# Shaping a minibinder for an RNA 2',3'-cyclic phosphodiesterase

The target is an RNA 2',3'-cyclic phosphodiesterase from Burkholderiales. Its site consists of an exposed strand, the neighbouring loops and a stretch of helical surface.

Target sequence: MTRLFVALDLPPAVAAGLALLQPSSCAGLRLTRTADLHLTLHFIGEAGVAPMAQALQAVRAPPFSLRLAGLGSFRARDGSHMLWAGVEPNAALLALHEAVGLALAGTGFQPDARRYHPHITLARCKPDLPATVVSAFLAQSAGLDWPELAVTGFALYSSITDSAGAQYRREQWFPLAGAAGKI

Starting binder, 66 residues: MSEELRQYALRKFREYLAQMGVTPEEADKRMTAKPSGVKGFVEVEFDDPDTGETITTTIPVDFLLQ

Predicted structure:
Amino acid sequence: MTRLFVALDLPPAVAAGLALLQPSSCAGLRLTRTADLHLTLHFIGEAGVAPMAQALQAVRAPPFSLRLAGLGSFRARDGSHMLWAGVEPNAALLALHEAVGLALAGTGFQPDARRYHPHITLARCKPDLPATVVSAFLAQSAGLDWPELAVTGFALYSSITDSAGAQYRREQWFPLAGAAGKI
Amino acid sequence: MSEELRQYALRKFREYLAQMGVTPEEADKRMTAKPSGVKGFVEVEFDDPDTGETITTTIPVDFLLQ
Repeated sequence: MTRLFVALDLPPAVAAGLALLQPSSCAGLRLTRTADLHLTLHFIGEAGVAPMAQALQAVRAPPFSLRLAGLGSFRARDGSHMLWAGVEPNAALLALHEAVGLALAGTGFQPDARRYHPHITLARCKPDLPATVVSAFLAQSAGLDWPELAVTGFALYSSITDSAGAQYRREQWFPLAGAAGKI
Repeated sequence: MSEELRQYALRKFREYLAQMGVTPEEADKRMTAKPSGVKGFVEVEFDDPDTGETITTTIPVDFLLQ
């Protein structure tokens, strides 16, 4: 079975801009490749593409706008760090996350019970990041004019491992349709 | 850092955490605010017991310094 996740794409110009915020490489730092930048809705894990894609076709939600906002980090209990770009609070994003989760649950997939923290991962580091690297990353928030994104759909992705390492493939795109009546 | 800036940053972070399902009571117990290394920003932190992660970010306050 293939490892799957559901995510929002980023426009290439937004992804390129986010890549410029990534810190310089240091020991244990892994930068997310520009082509791999995304906003995850759900991580699925090993599953069949066809049954997941079929379930996702039932999702109904209107298009919406989303604004990136802020830079941050997650520090796990094992000391690993993640550096991220955030989003402004957005009820439509959370509603889409819930709708996707319900659709996937119908297949027997069990969504993560932990809180959903919408973010775009820019870099990961193990075992730890120097505090100066984290502080310099966070300081880049000054003066940024964060883009607004039109969210018109979401995608099912697979993670593929080859001789160059892990890469993501879009398996299927799912457009958001207006919930309003006919026009 | 002034108490006004601290309280503003904590209020904005509480709003962000609430969107993620953190109650105001839980947020107030576990969030902190301190000066950022960059003028016009406050650094805020939340130790999330649900995820086991510490969330750190900054809140812009430079428009309050005018």

All structures and binding outcomes here are computed, and none is measured experimentally. Each candidate is made from the baseline, the best design so far, and compared with it. Mutations carry forward only when a candidate becomes the baseline.

## The second strand and the helical side

What does F41L do in the binder's second strand?

Prediction: F41L is predicted to bind better and becomes the baseline. Phenylalanine lies against target S141 and A142, whereas leucine meets A139 and A142, and binder T58 gains contact with target L138. A smaller aliphatic side chain may fit this alanine-lined surface more easily.

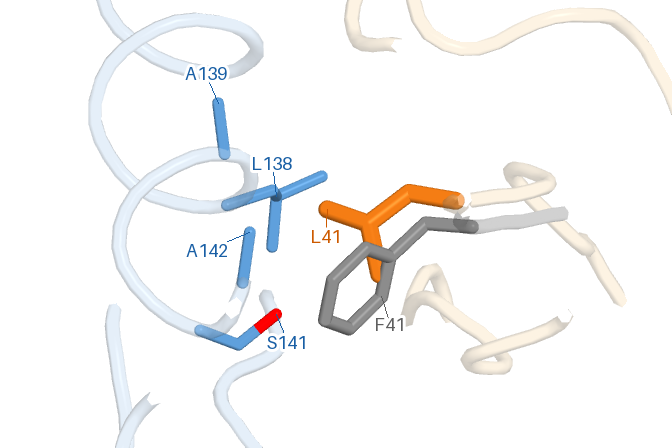
F41L, with the old side chain gray, the new one orange, and target L138, A139, S141 and A142 blue. Here and below, any dashes link polar atoms that lie close in one sampled model; the discussion ignores those that don't recur across predictions.

How does V22D fare in the loop after the binder's first helix?

Prediction: V22D comes out behind in the prediction. Valine's contact with target R115 gives way to a backbone hydrogen bond, while binder Y16 gains contact with target P89. Aspartate forms no salt bridge with the arginine, so it may sacrifice nonpolar contact for little return.

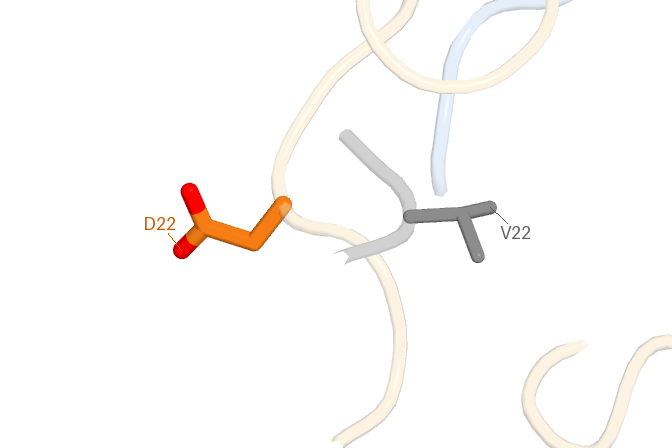
V22D, with the old binder laid onto the new pose and no target residue close enough to draw.

What follows from E26D in the binder's second helix?

Prediction: E26D leaves predicted binding about the same. Glutamate only grazes target R115 in this baseline, and the shorter aspartate has no lasting contact, so there seems little to lose.

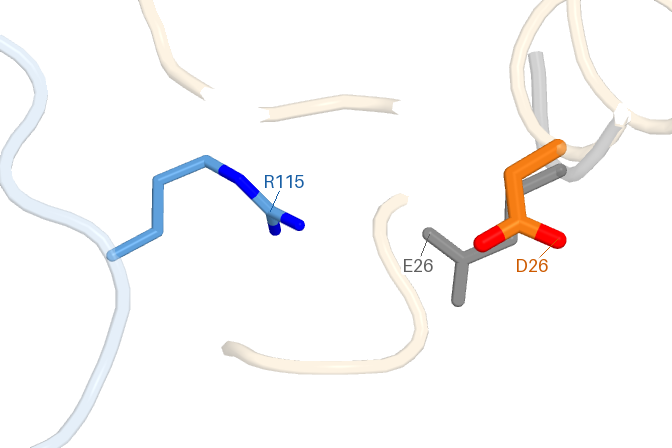
E26D beside target R115.

What about Y16R+V22L, in the binder's first helix and following loop?

Prediction: With Y16R+V22L, the modelled interaction gets far weaker. In the baseline, Y16 brushes target W84 and H117, and V22 rests against target R115. The candidate cannot be placed reliably, so contacts neither explain the loss nor assign it to one mutation.

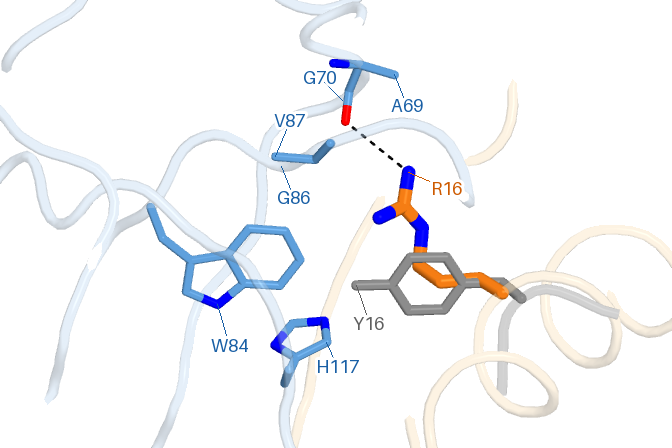
Y16R with target A69, G70, W84, G86, V87 and H117.

## The binder's sheet and its connecting loop

How does I55Y affect the binder's third strand?

Prediction: I55Y is predicted to bind about as well as the baseline. Tyrosine keeps isoleucine's contact with target F74 and adds W84 and H117. Meanwhile, binder M20 trades target H117 for L94 and R115, and binder Y16 reaches target P89. The extra contacts bring no evident advantage.

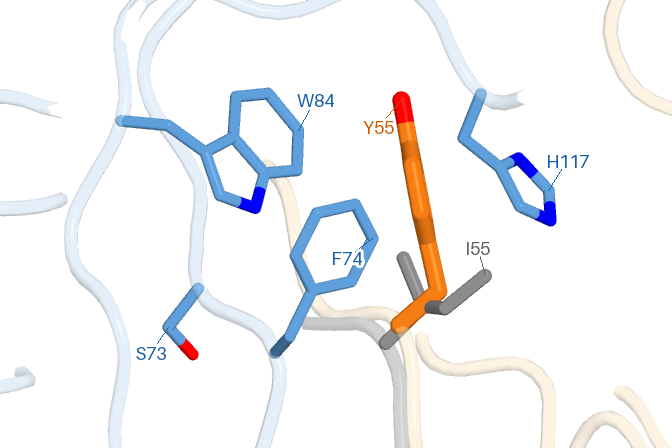
I55Y with target S73, F74, W84 and H117.

What happens with L41F+D48N+D50E+T58D?

Prediction: This candidate is predicted to bind far worse. It undoes F41L and alters binder D48, which forms a salt bridge with target R115, binder D50, which hydrogen-bonds to that arginine's backbone, and binder T58, which hydrogen-bonds to target S141. Disturbing these interactions could be costly, but no dependable pose emerges to show which matters.

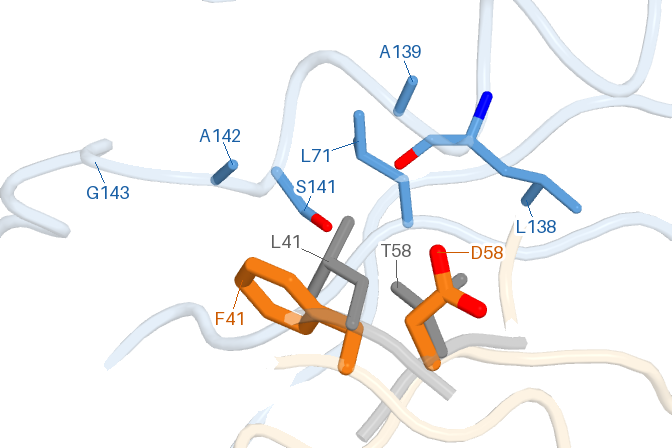
L41F+T58D with target L71, L138, A139, S141, A142 and G143.

Where does L41I leave the binder?

Prediction: L41I comes out about level in the prediction. Both isomers touch target A139 and A142, suggesting that this patch accepts either branching pattern.

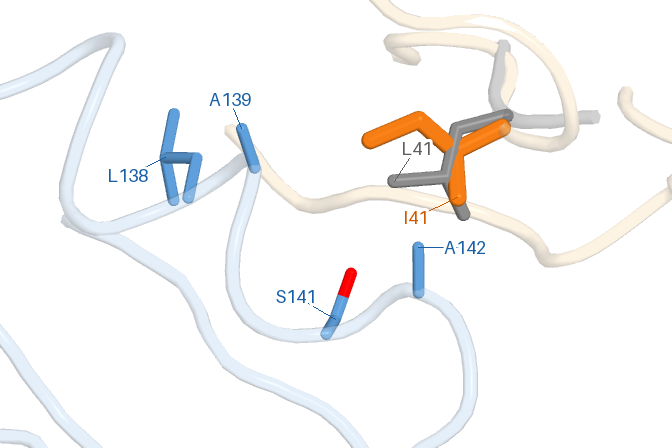
L41I with target L138, A139, S141 and A142.

What does E43Y do farther along the binder's second strand?

Prediction: E43Y leaves the modelled interaction essentially as strong as before. Tyrosine retains glutamate's contact with target L138 and adds a hydrogen bond to the backbone of target S135. That bond may merely replace one with water.

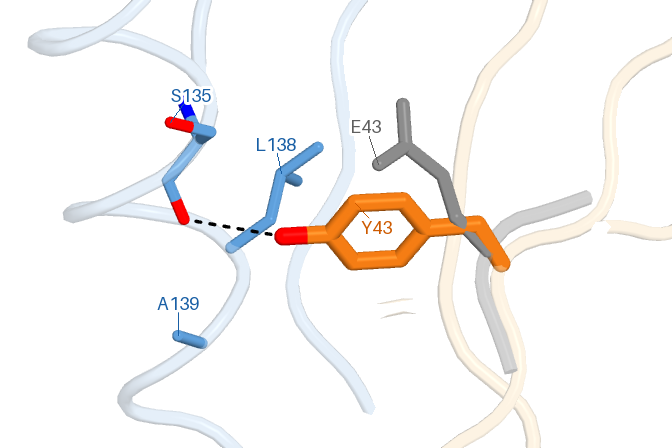
E43Y with target S135, L138 and A139.

## The paired strands and their surroundings

How does E53L+T54V fare where the binder's third strand runs beside the target's strand?

Prediction: E53L+T54V comes out ahead in the prediction and becomes the baseline. Glutamate only skims target F74, R75 and A76, while leucine settles against F74 and A76. Valine keeps the backbone hydrogen bond to target R75 and also leans against that residue.

Elsewhere, binder D48 gains a hydrogen bond to target H117, and binder T51 meets target R115. Better nonpolar coverage of the strand is a plausible explanation, though neither mutation is tested alone.

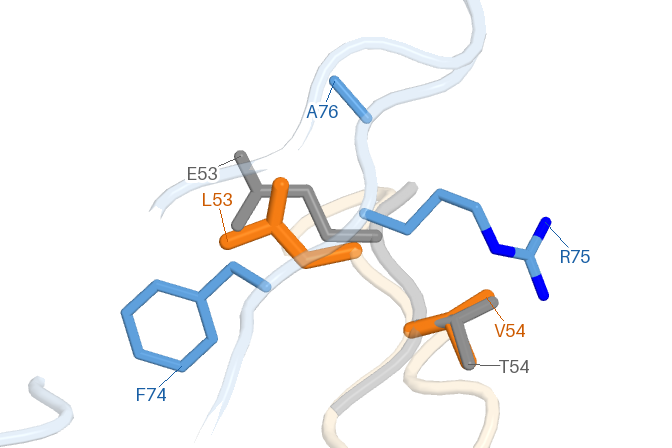
E53L+T54V with target F74, R75 and A76.

What follows from V54I on the same binder strand?

Prediction: V54I makes little difference to predicted binding. The backbone hydrogen bond to target R75 persists, although valine's additional contact with it is lost. Main-chain pairing probably matters more here than the choice between these side chains.

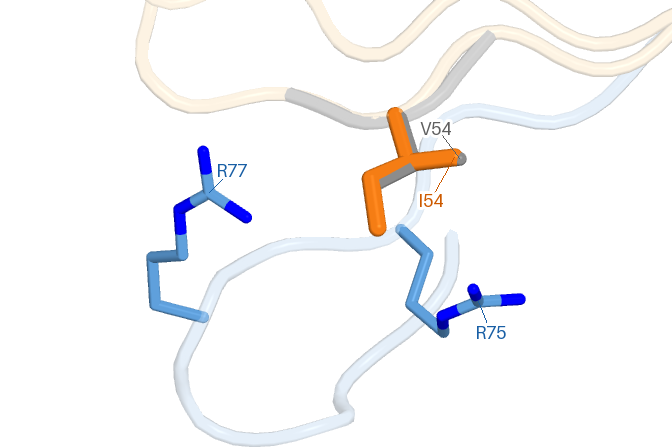
V54I with target R75 and R77.

How does D50N+G52Q+I55L+T56D compare?

Prediction: This candidate is predicted to bind about equally well. Binder N50 loses the salt bridge to target R115 but keeps the bond to its backbone, and Q52 only brushes target R77. Binder L55 adds target W84 to F74 and H117, while D56 preserves backbone pairing with target S73.

Binder E45 gains a salt bridge to target R75, while binder D48 and M20 shed some contacts. Gains and losses may cancel.

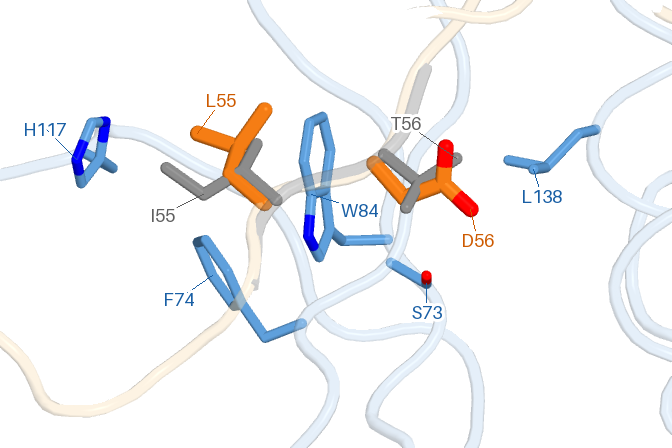
I55L+T56D with target S73, F74, W84, H117 and L138.

What does G52Y do at the start of the binder's third strand?

Prediction: With G52Y, modelled binding holds steady. Glycine scarcely reaches target R75, A76 and R77, whereas tyrosine lies against R77. Binder Q19 also gains a hydrogen bond to the backbone of target N90. Contact with a flexible loop arginine may be worth little.

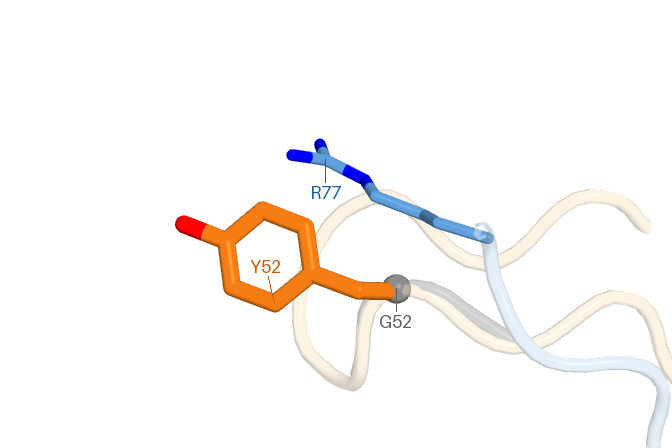
G52Y beside target R77.

What results from M20A+L41I+E43P+T56V?

Prediction: This candidate roughly ties with the baseline in the prediction. Binder A20 keeps target H117 but exchanges P118 for R115, I41 still meets target A139 and A142, and P43 gives up a marginal contact with target L138. Binder V56 retains backbone pairing with target S73 and touches R75, which also gains a salt bridge from binder E45. The preserved pairing may help the interface absorb these changes.

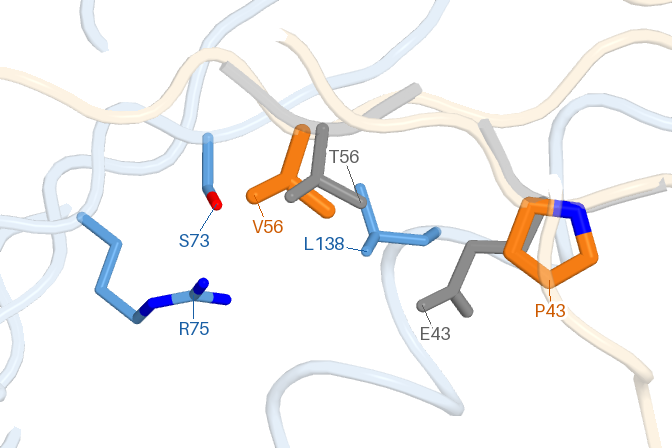
E43P+T56V with target S73, R75 and L138.

How does V38Y+T56H fare?

Prediction: V38Y+T56H leaves predicted binding much as it is. In a binder loop, Y38 keeps target A139 and adds A136. Binder H56 maintains the backbone bond to target S73 and reaches L138. Again, broader contact alone seems insufficient.

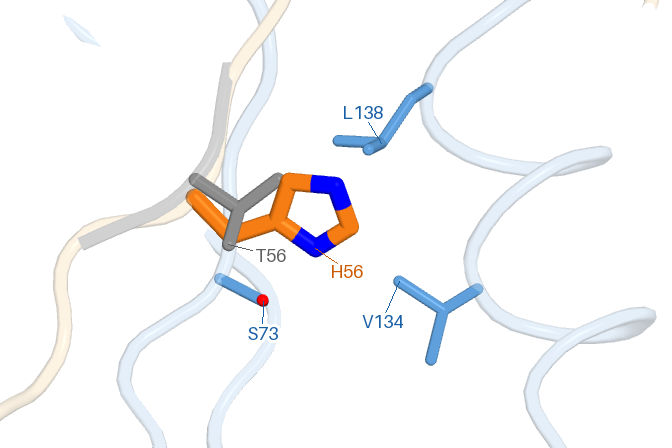
T56H with target S73, V134 and L138.

## The first helix and the target's loops

What happens with Y16L+M20S+T51V+V54I?

Prediction: With this candidate the modelled interaction gets stronger, and it becomes the baseline. Binder L16 rests against target P89, which tyrosine only grazes. Where methionine touches target H117 and P118, binder S20 stays against H117 and hydrogen-bonds to it and to the backbone of target Y116. Binder V51 exchanges a backbone bond to target R114 for close contact spanning R114, R115 and H117.

Binder I54 keeps valine's contacts with target R75, and binder Q19 gains target L94 and a bond to the backbone of N90. Since V54I alone is neutral, the gain probably involves the other mutations, whose shares cannot be separated.

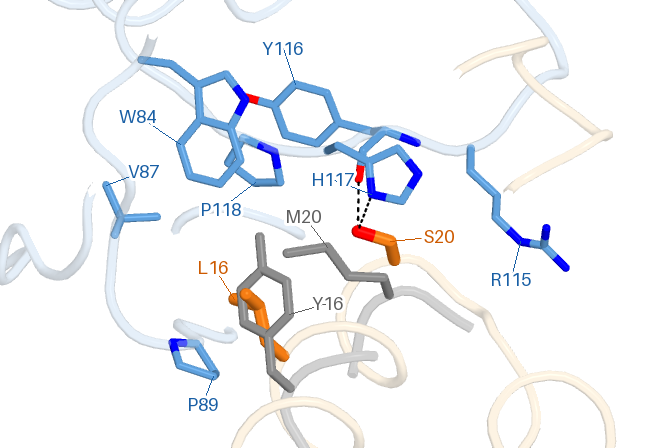
Y16L+M20S with target W84, V87, P89, R115, Y116, H117 and P118.

## The whole interface

The best design carries Y16L+M20S+F41L+T51V+E53L+T54I and is predicted to bind far better than the starting binder, with a confidently modelled interface.

Final sequence: MSEELRQYALRKFRELLAQSGVTPEEADKRMTAKPSGVKGLVEVEFDDPDVGLIITTTIPVDFLLQ

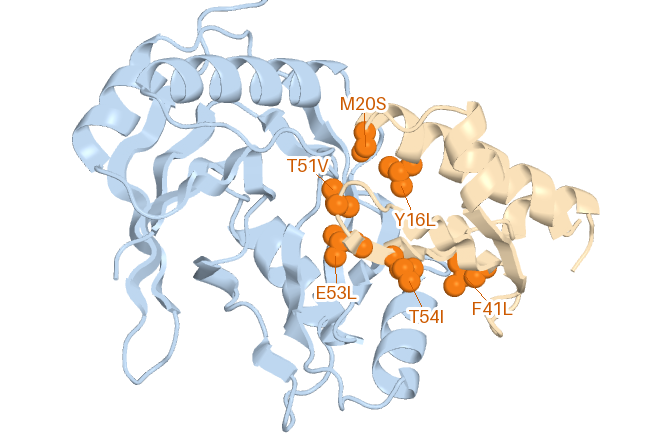
The final complex, with the target pale blue, the binder pale orange, and side chains that differ from the start as orange spheres.

The predictions favor a binder strand whose positions 54, 56 and 57 hydrogen-bond to the target backbone at R75, S73 and L71. Side chains at 54 and 56 can vary, while hydrophobic residues at 53 and 55 cover target F74. Binder position 41 suits leucine or isoleucine against target A139 and A142, with binder T58 bonding to target S141 nearby.

Around target R114 to H117, the favored arrangement combines binder valines at 22 and 51, a small hydrogen-bonding serine at 20, an acid at 48, and aspartate or asparagine at 50. Binder L16 and Q19 cover target P89. Much of this support comes from grouped mutations.

The predictions argue against aspartate at binder position 22, phenylalanine at 41, and the combinations Y16R+V22L and L41F+D48N+D50E+T58D. They show no reward for adding tyrosine at 43, 52 or 55 simply to touch more of the target.